# Side-chain substitutions at the interface of an Fv with a cupin domain

The antibody Fv covered a patch of strands and loops on a cupin domain from Actinomycetes, where small nonpolar residues lay beside charged ones. All structures and binding outcomes here were predicted by computer, not measured.

Target sequence: MVSFLGRRSVGAVVVPPAEALDYRPAEWAGALVVVEHGTLEVECANGVGARFEAGAVLTFANVRPRRLLNPGAVPLVLSMVRPTPHRR

Starting Fv: VH: EVKLLESGGGLVQPGGSQKLSCAASGFTVSDHTMSWVRQAPGKGLEWIGEITFASGTTNYTPSLKDKFIISRDNAKNTLYLQMSKVRSEDTALYYCARFSSRGFEYWGQGTTLTVSS VL: DIVMTQAAFSNPVTLGTSASISCRSSKSIEDYLGYTALYWYLQKPGQSPQLLIYQLSKLGSGVPDRFSSSGSGTDFTLRISRVEAEDVGVYYCAQGNDPPYTFGGGTKLEIK

Co-folded model of the target and the binder:
């Protein structure tokens, strides 16, 4: 399946224990997100919505996150896969 | 200045209930994961549990889960430990501590719970 | 639960010499990234615990560099060079890799 999607950018984000990141649509909208390590909590405007453990795969297509939280005592590692424009 | 002050200890009968408080100043208690840690007389440190920053999810040492409830009151900037059905082995000095990626850098002075035998 | 094991006492040391305190975990506390949430705390007589070391080998704020920590997998060592009278107390290792977070039983440092 991946080979049929063309070129994609792959990034990783690390959130230290007990810390959070502000959600930025430019970085996260349209991305497939994988929880590689640790626990992700997604905080939305109406409160903390959901918790995802390592191995989870998600998108933010139908939600409006405010922050991405690491409630744990180990680093939270997220991979992002986004389509990049085809070149050549 | 970060400051944590525990209170609510004292003498309790076996089978009784007690609620300990930890008043926080110099920071907002809901912005940090907070823990309770106890130390029985002449013994080492035992992590009781935590309440996580933002969401307020609680996690406990499994053997203590049915005895203790951790909560916070954000309006009072205060952490609580509710204890039920106390036994003599719950006699200890109870600390609250603030957790970060550097571990427990801030501890209170502790409050002593004594369960009469 | 990960059990952290320490001897209850170190051998008494002469002021100005080095001391070592060992800690062993019941299973590896290194995650797949190599992150080791190993901590050392000192509890001086009559005081609350104070952080010495976090993330295996990093010094806490204000901790003198005569303290150091090393190890891997299940075996860890806190080393104190040039022991001073203020170093007297009980030293606890702790792990944060796998909940519940657990402390060692503590090792009392004694001066000859």
């Amino acid at each position: 399946m991946v080979s049929f999607l063309g070129r994609r950018s792959v990034g990783a984000v690390v959130v230290p224990p007990a810390e959070a990141l502000d959600y930025r649509p430019a970085e996260w909208a349209g991305a497939l997100v994988v929880v590689e390590h640790g626990t992700l909590e997604v905080e939305c405007a109406n409160g903390v919505g959901a918790r995802f453990e390592a191995g989870a795969v998600l998108t933010f297509a139908n939600v409006r996150p405010r922050r991405l939280l690491n409630p744990g005592a180990v680093p939270l590692v997220l991979s992002m896969v986004r389509p990049t424009p085809h070149r050549r | 200045e970060v400051k944590l002050l525990e209170s609510g200890g004292g003498l309790v009968q076996p089978g009784g209930s007690q609620k300990l408080s930890c008043a926080a100043s110099g920071f907002t208690v809901s912005d940090h994961t907070m823990s309770w840690v106890r130390q029985a007389p002449g013994k080492g440190l035992e992590w009781i549990g935590e309440i996580t920053f933002a969401s307020g999810t609680t996690n406990y040492t499994p053997s203590l889960k049915d005895k203790f409830i951790i909560s916070r009151d954000n309006a009072k900037n205060t952490l609580y430990l509710q204890m039920s059905k106390v036994r003599s082995e719950d006699t200890a000095l109870y600390y609250c501590a603030r957790f970060s990626s550097r571990g427990f850098e801030y501890w209170g002075q502790g409050t002593t719970l004594t369960v009469s035998s | 639960d990960i059990v952290m094991t320490q001897a209850a006492f170190s051998n008494p040391v002469t002021l100005g010499t080095s001391a070592s305190i060992s800690c062993r975990s019941s299973k590896s506390i290194e995650d797949y990234l190599g992150y080791t949430a190993l901590y050392w705390y000192l509890q001086k007589p009559g005081q609350s615990p104070q952080l010495l070391i976090y993330q295996l080998s990093k010094l806490g704020s204000g901790v003198p560099d005569r303290f150091s920590s090393s190890g891997s997998g299940t075996d860890f060592t806190l080393r104190i060079s040039r022991v001073e009278a203020e170093d007297v107390g009980v030293y606890y290792c702790a792990q944060g890799n796998d909940p519940p977070y657990t402390f060692g039983g503590g090792t009392k440092l004694e001066i000859k």

H: and L: mark the binder's heavy and light chains, each numbered sequentially; target residues have no prefix. Initially, the heavy chain covered P17–A20, L69–P71, E41 and R51, the light chain met H37, P75 and V77, and both reached A73. Each candidate was compared with its parent, the best design up to that point.

## CDR-H2 and the light-chain loops

The first candidate combined H:S55T/L:A37Y. The CDR-H2 serine had hydrogen-bonded to E41, while the CDR-L1 alanine grazed A73. Predicted binding was far weaker than in the parent. No reliable pose emerged; either larger side chain might have caused crowding.

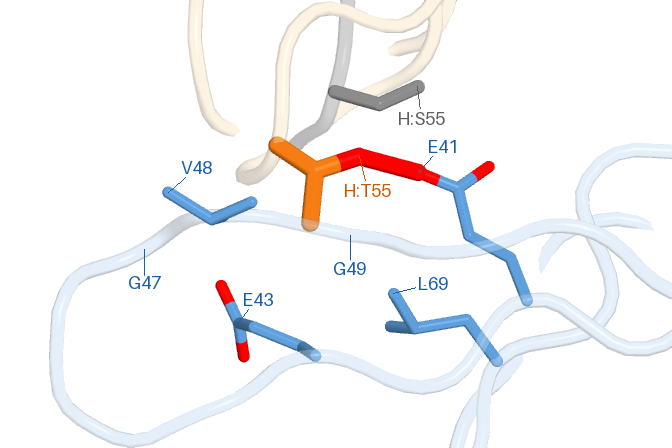
H:S55T near E41, G47 and G49, with the old side chain gray, the new one orange and target residues blue. Each close-up shows one of several predicted models, with close polar atoms joined by dashes; some don't hold up in repeat predictions, and the text doesn't count them.

H:T57V removed a CDR-H2 hydroxyl from a residue that hydrogen-bonded to and rested against R51. The variant was predicted to bind about as well as the parent. Valine, similar in shape, lay against E41, G49 and R51, perhaps compensating for the lost bond.

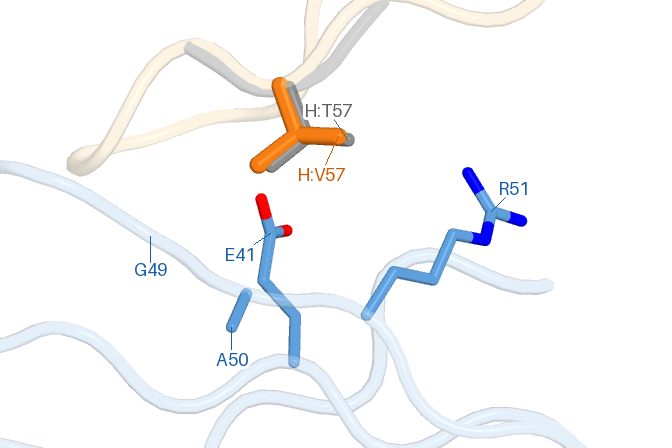
H:T57V beside E41, G49 and R51, with the old binder superposed on the new pose.

L:G96D added a carboxylate in CDR-L3, where glycine had skimmed A73 and V74. The substitution sharply reduced predicted affinity. The model found no dependable pose, suggesting that this nonpolar spot could not accommodate the bulk or the charge.

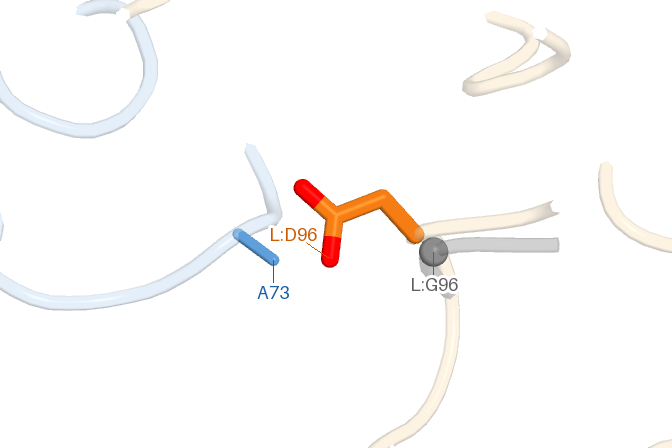
L:G96D near A73.

H:S55A removed the hydroxyl that bonded to E41. Per the model, it probably did not alter affinity. Alanine made only glancing contacts, but H:T52 gained a hydrogen bond to E41 and may have stood in for the serine.

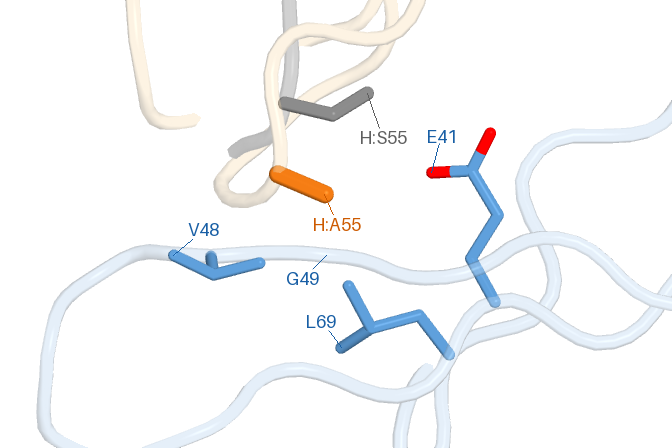
H:S55A near E41, G49 and L69.

## The A18–P71 patch and its surroundings

H:F53L replaced the CDR-H2 ring that lay across A18, E19, A20, L69 and N70. Modelled binding was about as strong as in the parent. Leucine met A18 and P71, H:A54 reached L69, and H:S101 formed a backbone hydrogen bond with P17, apparently offsetting the smaller side chain.

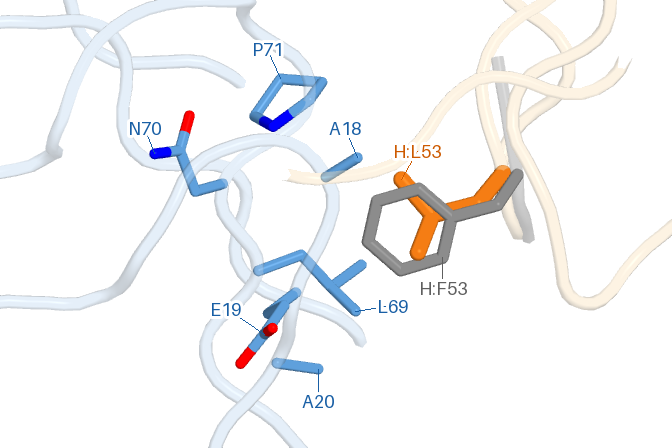
H:F53L among A18, L69, N70 and P71.

H:T33I changed a CDR-H1 threonine that only brushed A18. The variant was predicted to bind more avidly and became the parent. Isoleucine pressed against A18 and P71, and H:F53 gained P71 while releasing E19 and A20; L:L33 lost V77. Fuller nonpolar coverage of the alanine and proline plausibly explained the gain.

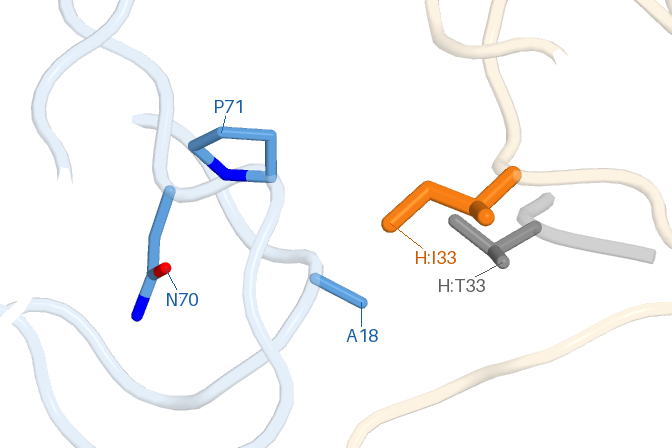
H:T33I beside A18, N70 and P71.

H:S100F placed a ring in CDR-H3, where serine had lightly touched P17 and A18. The substitution greatly reduced predicted affinity. No trustworthy pose was obtained, possibly because the ring was too large for the space.

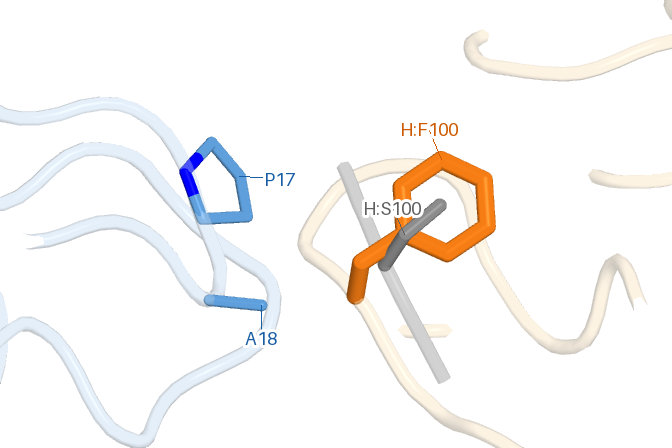
H:S100F near P17 and A18, with the variant superposed on the earlier design's pose.

H:F53W enlarged the ring contacting A18, L69, N70 and P71. According to the model, affinity was probably unchanged. Tryptophan kept the same partners, so its extra area seemed to add little.

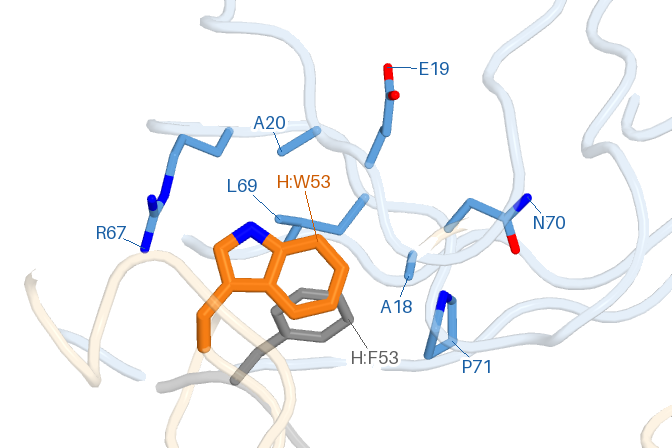
H:F53W among A18, L69, N70 and P71.

L:G96L introduced an uncharged side chain at the glycine bordering A73 and V74. Computed binding was much weaker than in the parent. As with aspartate, no credible pose resulted, implicating limited space or a backbone need for glycine more than charge alone.

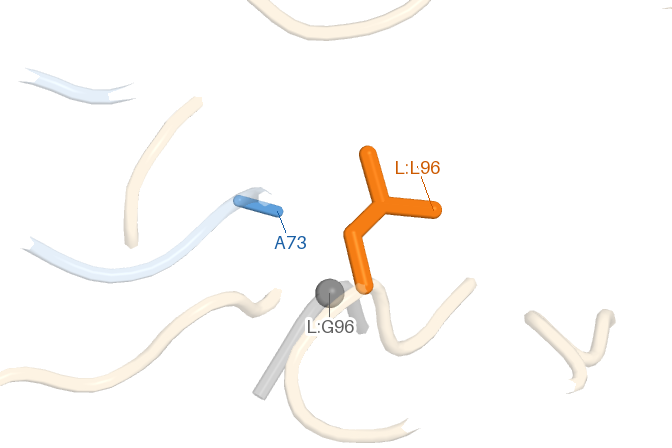
L:G96L near A73.

## CDR-H2, CDR-H3 and neighboring loops

H:T52S/L:Y32L shortened two side chains. The CDR-H2 threonine had bonded to R51 and contacted P71; the CDR-L1 tyrosine had leaned on H37. The variant was expected to bind about as well as the parent. Serine hydrogen-bonded to both E41 and R51, H:A54 gained E43, and leucine scarcely reached H37. Gains and losses may have cancelled.

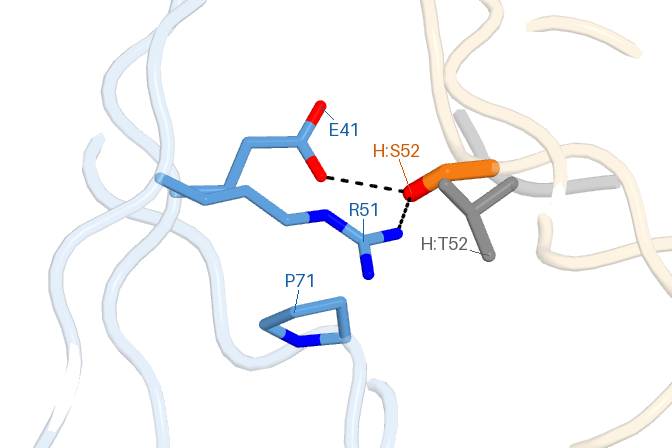
H:T52S beside E41, R51 and P71.

H:S100T added a methyl group to the serine at the edge of P17 and A18. The substitution enhanced predicted affinity and was carried forward. Threonine touched the same residues just as lightly, so the contacts did not explain the gain. A small branched residue might have steadied the loop where phenylalanine would not fit.

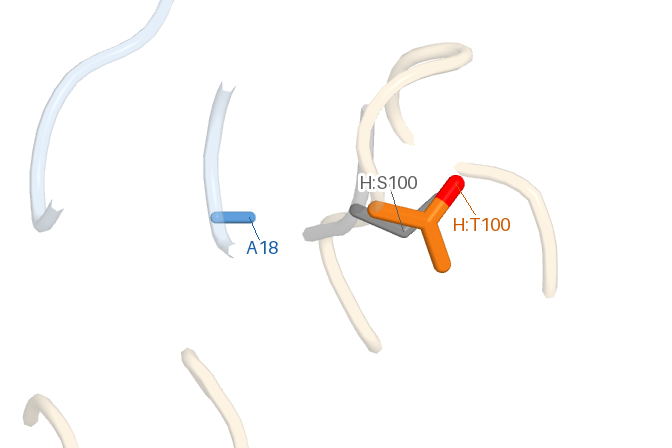
H:S100T near A18.

H:T52D/H:F99S changed the threonine bonded to R51 and the CDR-H3 phenylalanine covering A73. Per the model, the pair probably lowered affinity severely. It gave no reliable pose. Aspartate could have been repelled by E41, or serine could have left A73 uncovered; the effects were not separated.

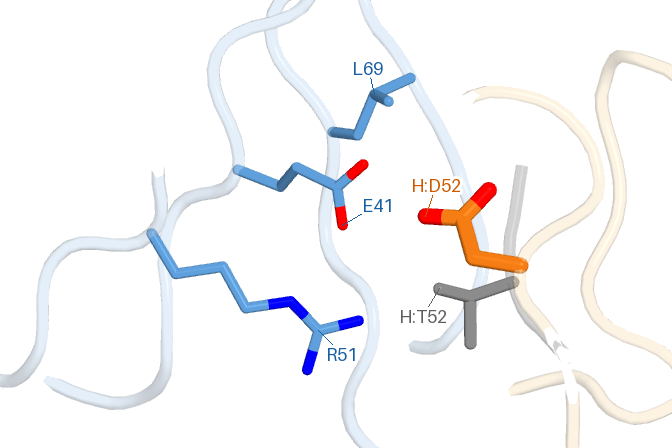
H:T52D near E41, R51 and L69, with the variant superposed on the earlier design's pose.

## The charged residues and the A73–P75 loop

H:D31T neutralized a CDR-H1 aspartate that formed a salt bridge with R67 in this parent. Predicted binding was far weaker. Threonine hardly reached R67, and the backbone bond between H:S101 and P17 disappeared. New contacts from H:F99 to A18 and L:N97 to V74 apparently could not replace these polar interactions.

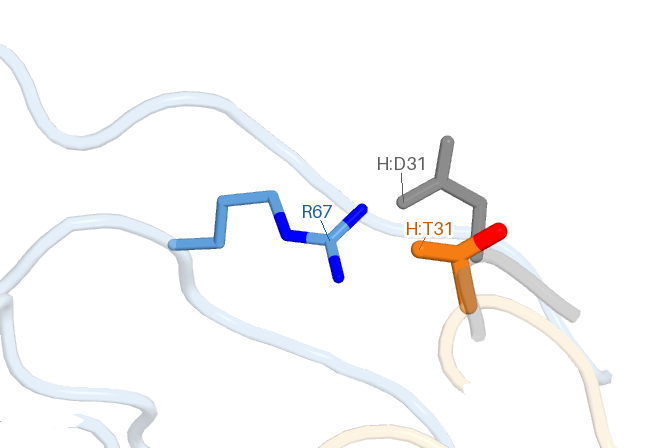
H:D31T beside R67.

L:Y101W enlarged the CDR-L3 ring resting on A73. The variant was predicted to bind less avidly than the parent. Tryptophan retained A73, but heavy-chain contacts shifted. H:E50 paired with R51, H:T52 switched from R51 to E41, H:F99 replaced H:F53 on A18, and the H:D31–R67 bridge was lost. The larger ring may have nudged the Fv into a less favorable position.

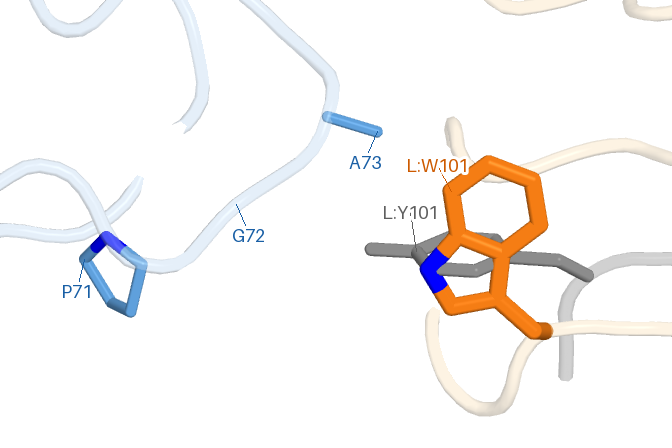
L:Y101W beside P71, G72 and A73.

H:S55D put an acid in place of the serine bonded to E41. The substitution markedly reduced predicted affinity. No convincing pose formed. Since alanine had been tolerated, repulsion from E41 or crowding was a likelier cause than loss of the hydroxyl.

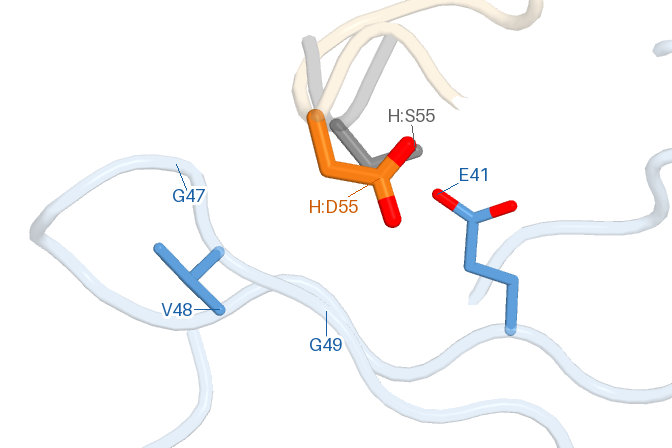
H:S55D near E41, G47 and G49, with the variant superposed on the earlier design's pose.

H:A54K/L:L33I changed a CDR-H2 alanine that grazed E43 and G47 and a CDR-L1 leucine that lay on H37. Per the model, the pair probably boosted affinity, and both substitutions were kept. Lysine settled against the acidic E43, although close to the positive R67, and isoleucine contacted P75 as well as H37. Either new contact could have produced the gain.

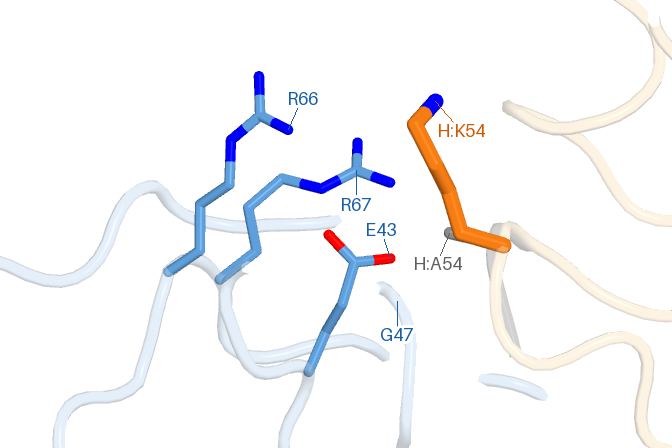
H:A54K among E43, G47 and R67.

L:Y35F removed the hydroxyl from the CDR-L1 ring covering V74 and P75. Modelled binding was about as strong as in the parent, which was retained. Phenylalanine preserved both contacts, suggesting that the hydroxyl contributed little.

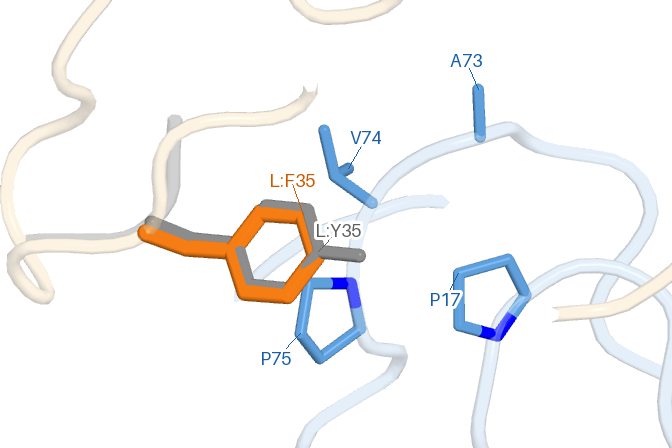
L:Y35F beside V74 and P75.

## The interface as a whole

The best design carried H:T33I/H:A54K/H:S100T/L:L33I. It had a confidently modelled interface and was predicted to bind far better than the starting Fv.

Final Fv: VH: EVKLLESGGGLVQPGGSQKLSCAASGFTVSDHIMSWVRQAPGKGLEWIGEITFKSGTTNYTPSLKDKFIISRDNAKNTLYLQMSKVRSEDTALYYCARFTSRGFEYWGQGTTLTVSS VL: DIVMTQAAFSNPVTLGTSASISCRSSKSIEDYIGYTALYWYLQKPGQSPQLLIYQLSKLGSGVPDRFSSSGSGTDFTLRISRVEAEDVGVYYCAQGNDPPYTFGGGTKLEIK

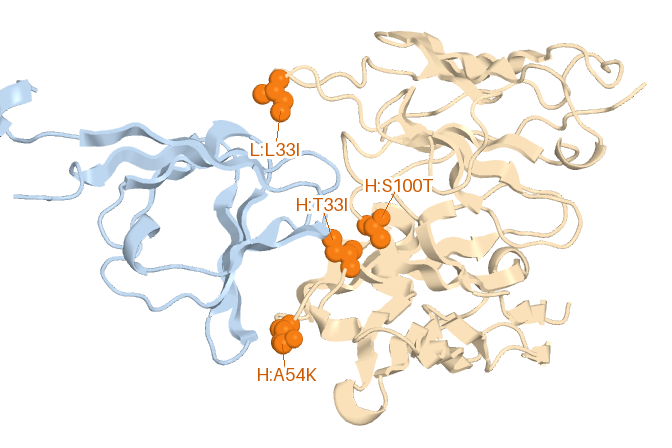
The final complex, with the target pale blue, the binder pale orange and side chains that differ from the start as orange spheres.

The predictions favored nonpolar coverage of A18 and P71, by isoleucine at H:33 and by phenylalanine, leucine or tryptophan at H:53. Rings at H:99, L:101 and L:35 covered A73–P75, with tyrosine preferred to tryptophan at L:101. L:D31, L:Y32 and L:I33 surrounded H37, and H:S101 held P17 and E19.

On the charged side, the model accepted small uncharged residues at H:52, H:55 and H:57, facing E41 and R51. It favored aspartate over threonine at H:31 near R67, although that salt bridge was not among the final design's main contacts. Lysine at H:54 beside E43 was favored together with isoleucine at L:33.

Near P17 and A18, the predictions preferred a compact threonine at H:100. They argued against a bulky ring there, against an acid at H:55 beside E41, and against replacing the glycine at L:96.